# What does the patch around Glu52 of this Se/S carrier-like protein want from a nanobody?

Start with Glu52. It is the only acidic residue in a target site that also holds several lysines, among them Lys26, Lys31, Lys48 and Lys89. Close by are Pro29, Pro50 and Leu53, with Trp60 further along, so the site offers one negative charge, a lot of positive charge and some greasy surface.

The target is a putative Se/S carrier protein-like domain-containing protein from Tissierellia, possibly one domain of it. The binder is a nanobody, numbered sequentially along the chain shown. Structures and binding outcomes here are all computed, not measured, so read every effect as a model's prediction.

Target sequence: MENFYCVVTFHVTQHALIFEKFMNNKGIPVKLMPVPRQVSSSCGTAAKVPCELEYNIKKWCIDENIPIDDFHKVENKKGNNWFSKYINK

Starting nanobody: EVQLVESGGGLVQAGGSLRLSCAASGRTSSIVAVGWFRQAPGKERTFVARIYWKVNVPYYADSVKGRFTISRDNAKNTVYLQMNSLKPEDTAIYYCAARVDLSPDDGYDYWGQGTQVTVSS

Predicted structure:
């Protein structure tokens, strides 16, 4: 039951706020969070996003000039995802 | 509040096709995504496909990828599931569900009553 979650990283915190607003306007779930320890970033804020939308998010950000650093898949080693899996599937 | 009504289920031979419809009514402007789920007798309900409403982007379970297509008709507030190359293991009650919350960890808030799909060999 090891799983991954996905985050977008940013060069500065203001870019995270711009990205969050951009994603909300597109109706895409997003949650700002502290950068995971497994990820190197110059900004301490990251955005949790649906992993299945990696291609779309990258393309939208390029096309609309939305500043991001990178897209990361982060391993979830605690097994917490199996519990979330059973809530409102 | 959103209300969902499925239709289009039925009996079909293996290799055949069906198109399911999910008509949404009520506060449809709050919809973030619509998904299709299915439940075979004696088994847990499983994910089939979803479409992100505003951007019209689909996503599929591996078991149906290439065979099923989810789409929406903006004018009718209706989501479709085109099911091609049907197999007996696709036999299930199919439910549509709507998500109205932008939190990435939330599930689906509203559910239809389901429509039976039976695939005979």
């Amino acid at each position: 039951m090891e799983n991954f979650y996905c985050v977008v990283t940013f060069h500065v915190t203001q870019h995270a706020l711009i990205f969050e607003k951009f994603m909300n306007n597109k109706g895409i779930p997003v949650k700002l969070m502290p950068v995971p320890r497994q990820v190197s970033s110059s900004c301490g804020t990251a955005a949790k996003v649906p992993c299945e939308l990696e291609y779309n998010i990258k393309k939208w950000c390029i096309d609309e000039n939305i500043p991001i650093d990178d897209f990361h898949k982060v391993e979830n080693k605690k097994g917490n995802n199996w519990f979330s899996k059973y809530i409102n599937k | 509040e959103v209300q969902l009504v499925e239709s289009g289920g039925g009996l079909v031979q293996a290799g055949g096709s069906l198109r399911l419809s999910c008509a949404a009514s009520g506060r449809t402007s709050s919809i973030v995504a619509v998904g299709w789920f299915r439940q075979a007798p004696g088994k847990e309900r499983t994910f089939v496909a979803r479409i992100y409403w505003k951007v019209n982007v689909p996503y599929y379970a591996d078991s149906v990828k290439g065979r099923f297509t989810i789409s929406r008709d903006n004018a009718k507030n209706t989501v479709y599931l085109q099911m091609n190359s049907l197999k007996p293991e696709d036999t299930a009650i199919y439910y549509c569900a709507a998500r109205v919350d932008l939190s990435p960890d939330d599930g689906y808030d509203y559910w239809g009553q389901g429509t039976q799909v039976t695939v005979s060999s």

In the starting model, the binder's Arg50 forms a salt bridge with Glu52, and Tyr52 hydrogen-bonds to the same residue while packing against Ile28, Pro29 and Leu53. Val55 and Val57 lie against Trp60. From CDR3, Leu102 and Pro104 cover the stretch from Gly27 to Lys31. Each design below is compared with the current lead.

## K54R

Lys54 is in CDR2. Its side chain hydrogen-bonds to the backbone of the target's Asn25 and packs on Asn25 and Lys26. With arginine here, predicted binding is essentially unchanged, and the starting design remains the current lead. Arg54 keeps the hydrogen bond and the Lys26 contact but no longer packs on Asn25. Both side chains are long and positively charged, which probably explains the tie.

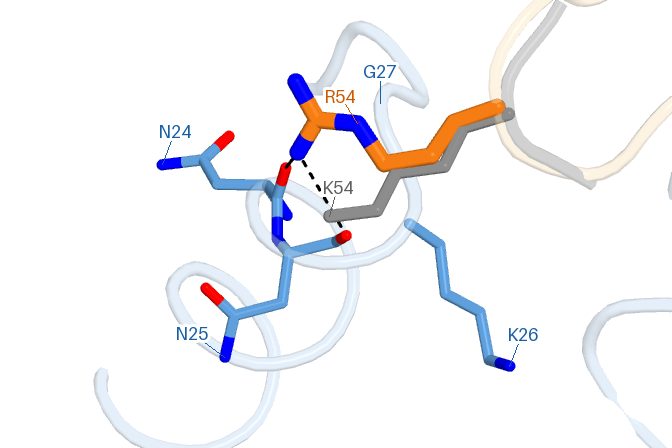
K54R in close-up, with the old side chain in gray, the new one in orange and target residues Asn24, Asn25, Lys26 and Gly27 in blue. The close-ups each come from a single predicted structure, whose polar contacts are dashed; the discussion ignores those that don't recur across predictions.

## S103Q

Ser103 is in CDR3 and makes only marginal contact with the target's Pro29. The glutamine version comes out level in the prediction, so the lead stays put. Gln103 touches Pro29 just as lightly. A position with so little contact may simply have little influence.

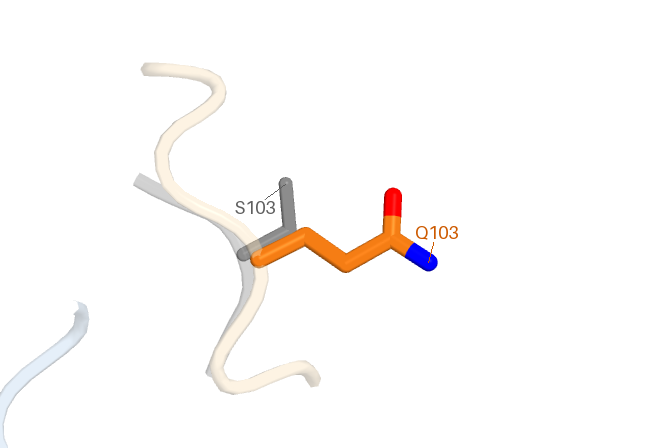
S103Q in close-up, with no target residue close enough to be drawn.

## N56G

The binder's Asn56, in CDR2, has no steady contact with the target (which has an Asn56 of its own). Glycine at this position is favored by the calculation, and this design becomes the current lead. Gly56 makes no steady contact either, and elsewhere Leu102 stops packing on Ile28. The contacts don't account for this gain.

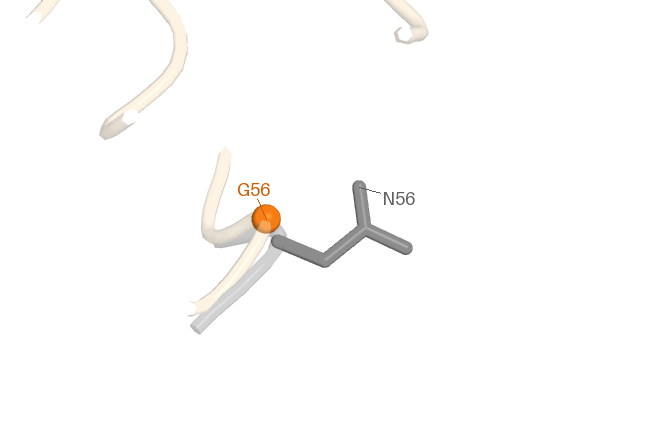
N56G in close-up, with no target residue close enough to be drawn.

## K54Q and V57T

This design changes two CDR2 residues. Lys54 still holds the Asn25 backbone and packs on Asn25 and Lys26, while Val57 packs on the target's Asn56 and Trp60. Predicted affinity falls sharply, and the lead is kept. The model finds no dependable placement for the binder, so the new contacts of Gln54 and Thr57 can't be read. The pair removes a positive charge and a greasy side chain together, and either loss could matter; this design can't separate them.

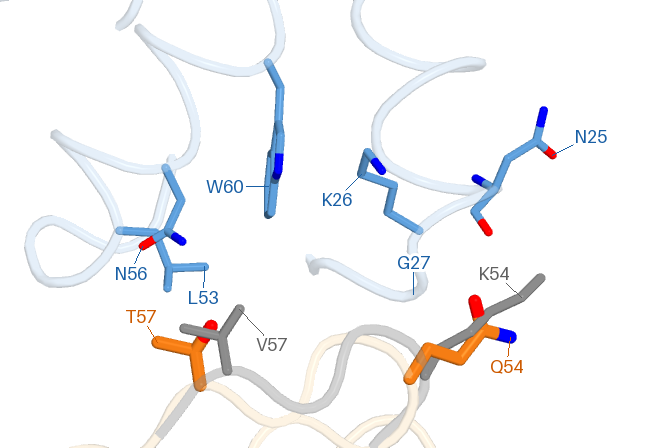
K54Q and V57T in close-up, with target residues Asn25, Lys26, Gly27, Leu53, Asn56 and Trp60.

## D105W

Asp105, in CDR3, forms salt bridges with the target's Lys31 and Lys48. Putting tryptophan here leaves predicted binding about where it was, and the lead doesn't change. Trp105 packs on Lys48 instead, and the binder's Trp111 gains packing on Lys89. The new aromatic packing may offset the lost charge pairing.

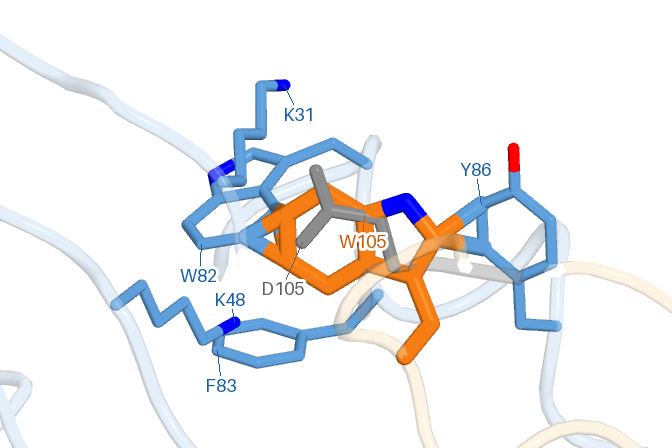
D105W in close-up, with target residues Lys31, Lys48, Trp82, Phe83 and Tyr86.

## Y59V and L102I

Tyr59, in CDR2, packs on Glu52. Leu102, in CDR3, packs on Gly27, and its backbone hydrogen-bonds with the backbone of Val30. Together the two replacements make no real difference in the prediction, and the current lead stands. Val59 still packs on Glu52. Ile102 moves its packing to Asn24, and the backbone hydrogen bond is no longer seen. Why that loss costs nothing isn't clear from the contacts, and the pair could hide opposing effects.

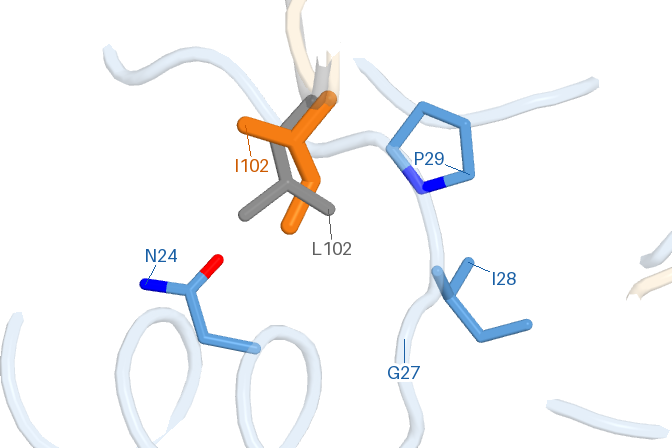
L102I in close-up, with target residues Asn24, Gly27, Ile28 and Pro29.

## V57I

Val57 packs on the target's Asn56 and Trp60. The isoleucine version is neither favored nor disfavored by the calculation, and the lead remains. Ile57 packs on the same two residues. The side chains are both hydrophobic and differ little in size, which fits the result.

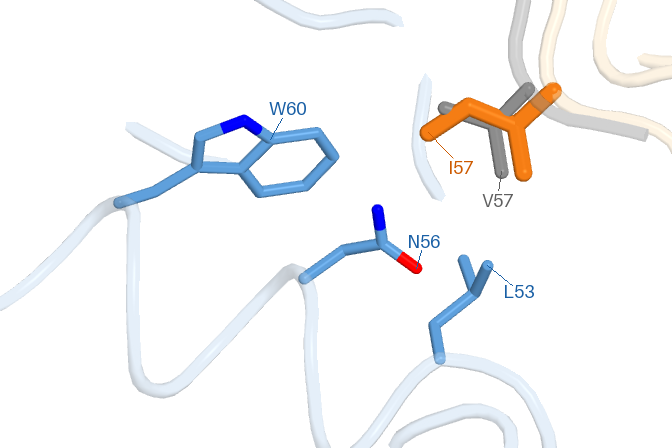
V57I in close-up, with target residues Leu53, Asn56 and Trp60.

## V32K and L102N

Val32, in CDR1, packs on Pro29. Leu102 packs on Gly27 and shares its backbone hydrogen bond with Val30. With both replaced, the design comes out ahead in the prediction and becomes the current lead. Lys32 still packs on Pro29. Asn102 keeps the backbone pairing, and its side chain adds hydrogen bonds to Asn24 and to the backbone of Val30. Tyr52 also reaches Pro50, and Pro104 now packs on Val49 and Pro50. A polar side chain plausibly suits Asn24 better than leucine does, but the gain belongs to the pair.

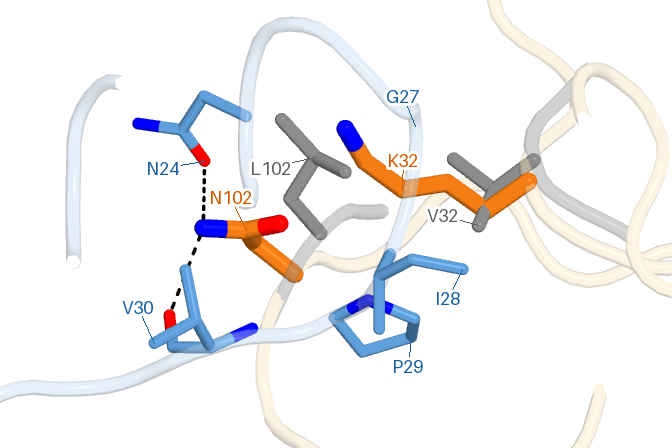
V32K and L102N in close-up, with target residues Asn24, Gly27, Ile28, Pro29 and Val30.

## N102Q and P104K

Asn102 now holds Asn24 and Val30 through the hydrogen bonds just described. Pro104 packs on Pro29, Val30, Lys48, Val49 and Pro50. Changing both gives weaker predicted binding, so the lead is retained. Gln102 and Lys104 have no steady target contact, the whole pose shifts, and Asp105 loses its salt bridge with Lys48. Bringing a lysine close to the target's Lys48 may be unfavorable, though the two replacements can't be told apart.

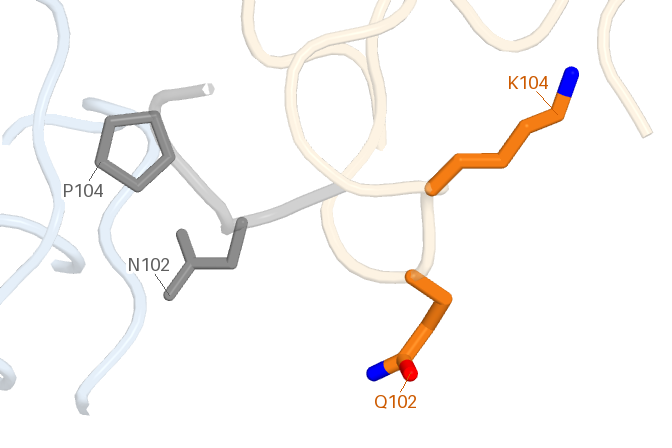
P104K and N102Q in close-up, with the old binder laid onto the new pose and no target residue close enough to be drawn.

## K54I and Y108L

Lys54 still hydrogen-bonds to the Asn25 backbone and packs on Asn25 and Lys26. Tyr108, in CDR3, only grazes Asn88. This combination is strongly disfavored by the calculation, and the lead carries on. Ile54 keeps only the Lys26 packing, and Leu108 lightly touches Tyr86. The pose shifts, costing Asn102 its side-chain hydrogen bond to the Val30 backbone and Pro104 its packing on Val30. Isoleucine has no polar group with which to replace lysine's hydrogen bond, a likely part of the problem, but Y108L may contribute too.

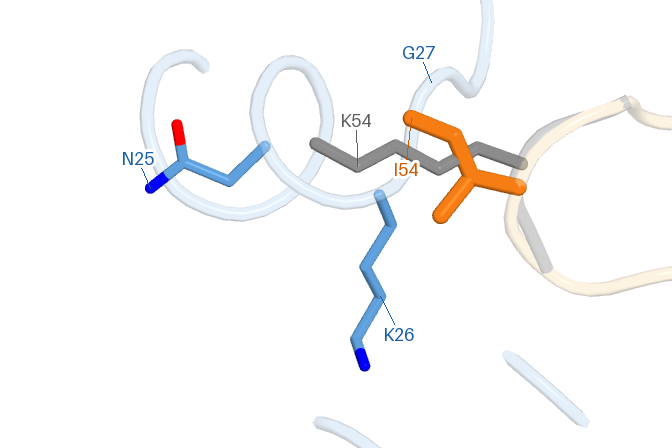
K54I in close-up, with target residues Asn25, Lys26 and Gly27.

## K32H

Lys32 packs on Pro29. With histidine instead, the design falls behind in the prediction, and the lead holds. His32 makes only slight contact with Gly27 and Pro29. Nearby, Tyr52 no longer packs on Pro29, and Asn102 loses both hydrogen bonds with Val30. Histidine is shorter than lysine, which may explain the weaker contact at Pro29.

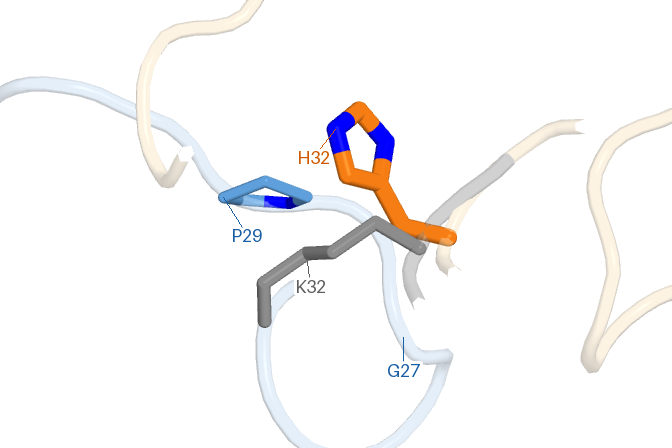
K32H in close-up, with target residues Gly27 and Pro29.

## R50H and P104I

Arg50, in CDR2, packs on Glu52 and forms a salt bridge with it. Pro104 packs on Pro29, Val30, Lys48, Val49 and Pro50. The double replacement brings a predicted loss, and the lead is unchanged. His50 hydrogen-bonds to Glu52. Ile104 retains most of proline's packing, exchanging Val30 for Lys31. Phe47 gains packing on Phe83 and Tyr108 on Tyr86, but Asn102 loses its backbone pairing with Val30. Histidine is less reliably charged than arginine, so a weaker match to Glu52 is a reasonable suspicion, not an isolated cause.

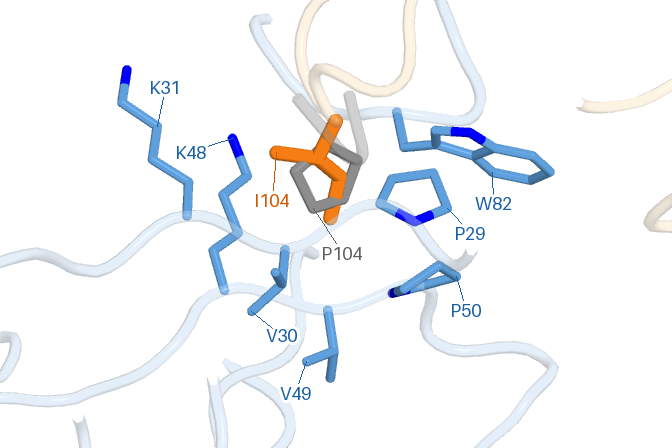
P104I in close-up, with target residues Pro29, Val30, Lys31, Lys48, Val49, Pro50 and Trp82.

## K54R, with Lys32 and Asn102 in place

Lys54 has the same contacts as before: the Asn25 backbone hydrogen bond, plus packing on Asn25 and Lys26. Arginine again gives a predicted tie, and the lead stays. Arg54 keeps the hydrogen bond and packs on Lys26 and Gly27 rather than Asn25. Matching charge and similar length remain the likely reason.

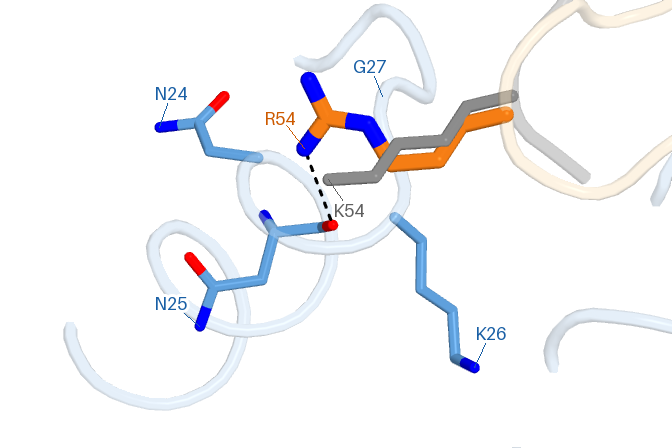
K54R on the later lead in close-up, with target residues Asn24, Asn25, Lys26 and Gly27.

## Y52P

Tyr52, in CDR2, packs on Ile28, Pro29, Pro50, Glu52 and Leu53 and hydrogen-bonds to Glu52. Proline here makes predicted binding far weaker, and the lead survives. No trustworthy bound arrangement emerges, so Pro52 has no contacts to report. Proline lacks both the aromatic ring and the hydroxyl, which probably removes much of what tyrosine supplies.

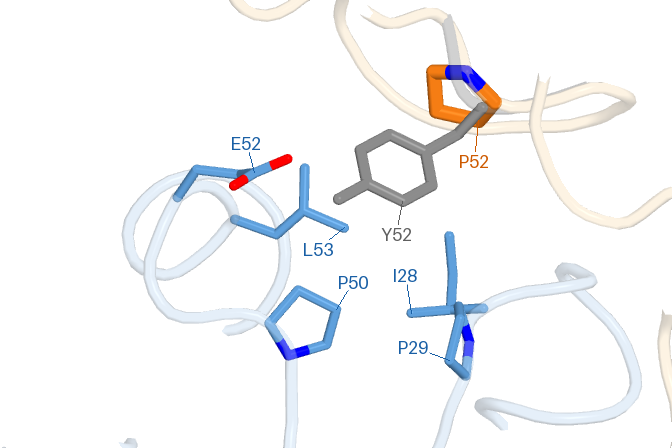
Y52P in close-up, with the variant laid onto the earlier design's pose and target residues Ile28, Pro29, Pro50, Glu52 and Leu53.

## K32W and Y52S

Lys32 packs on Pro29, and Tyr52 makes the broad set of contacts just listed. Replacing both causes a large predicted loss, and the lead is kept. Again the model can't place the binder reliably, so the new contacts are unknown. Serine keeps a hydroxyl but has no ring, which hints that the ring matters, although K32W may share the blame.

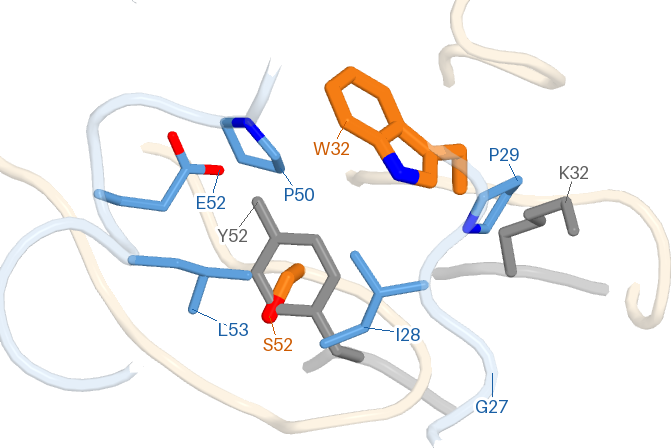
Y52S and K32W in close-up, with target residues Gly27, Ile28, Pro29, Pro50, Glu52 and Leu53.

## Y108R

Tyr108 makes only a glancing contact with Asn88. Arginine at this position is heavily disfavored by the calculation, and the lead remains. The binder's placement is uncertain once more, leaving no new contacts to describe. Adding positive charge near a lysine-rich surface may be the trouble, but tyrosine's light contact doesn't explain so large a drop.

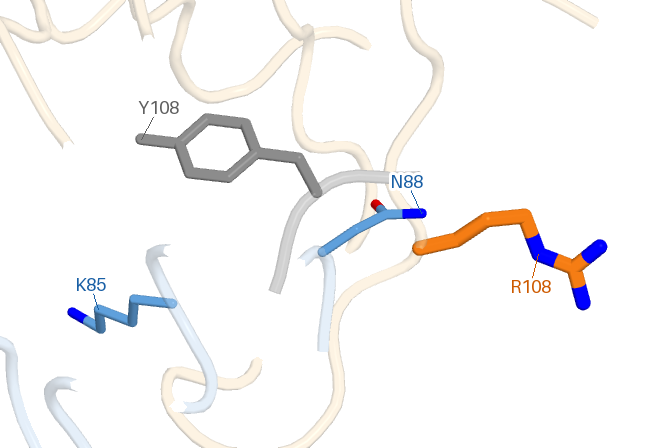
Y108R in close-up, with the variant laid onto the earlier design's pose and target residues Lys85 and Asn88.

## A33V

Ala33, in CDR1, has no steady contact with the target. With valine, predicted binding is stronger, and this design becomes the current lead. Val33 packs on Pro29. A larger hydrophobic side chain meeting a proline is a plausible source of the gain.

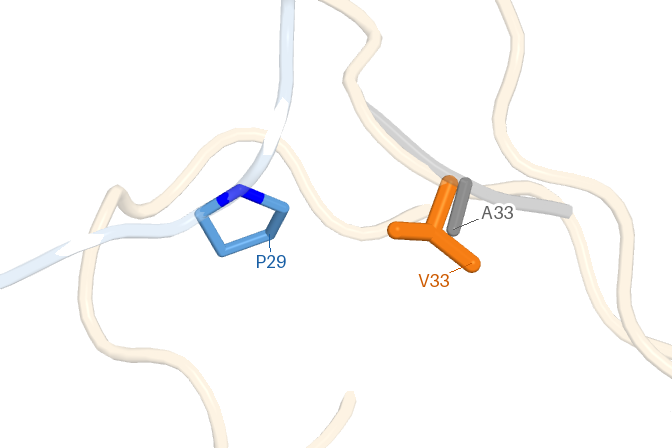
A33V in close-up, with target residue Pro29.

## K54R, with Val33 in place

Lys54 still hydrogen-bonds to the Asn25 backbone and packs on Asn25 and Lys26. The arginine version is once more on a par in the prediction, so the lead isn't replaced. Arg54 keeps the hydrogen bond and packs on Lys26 and Gly27. As before, the two similar basic side chains seem interchangeable.

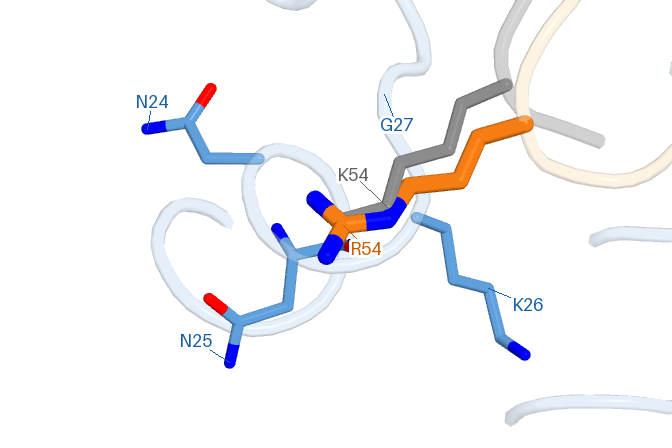
K54R on the Val33 lead in close-up, with target residues Asn24, Asn25, Lys26 and Gly27.

## The overall best design

The best design is the A33V lead, which carries V32K, A33V, N56G and L102N relative to the start. Its predicted binding is far stronger than the starting design's, and its modelled interface is confident.

Final nanobody: EVQLVESGGGLVQAGGSLRLSCAASGRTSSIKVVGWFRQAPGKERTFVARIYWKVGVPYYADSVKGRFTISRDNAKNTVYLQMNSLKPEDTAIYYCAARVDNSPDDGYDYWGQGTQVTVSS

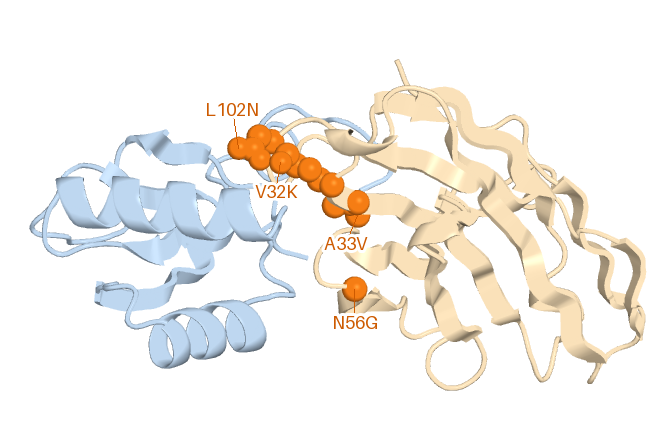
The whole final complex, with the target in pale blue, the binder in pale orange and the side chains that differ from the start as orange spheres.

## What this target wants from a binder

The predictions favor a CDR2 built around Glu52. Tyrosine at 52 looks most important: proline fails there on its own, and serine fails as part of a pair. Keep arginine at 50, where histidine appears only in a losing pair. Position 54 wants a long, basic side chain, and lysine and arginine serve equally well; glutamine and isoleucine both sit in losing pairs. At 57, valine and isoleucine are equivalent, while threonine is doubtful.

Around Pro29, the predictions favor valine at 33 and lysine over histidine at 32. In CDR3, asparagine at 102 offers hydrogen bonds to Asn24 and Val30, though its benefit was seen only alongside V32K. Proline at 104 is the safer choice, since lysine and isoleucine both occur in losing pairs. Position 105 tolerates aspartate or tryptophan.

Avoid arginine at 108, and be wary of adding positive charge near the target's lysines. Finally, glycine at 56 is favored for reasons the contacts don't show, a reminder that a residue can matter without touching the target.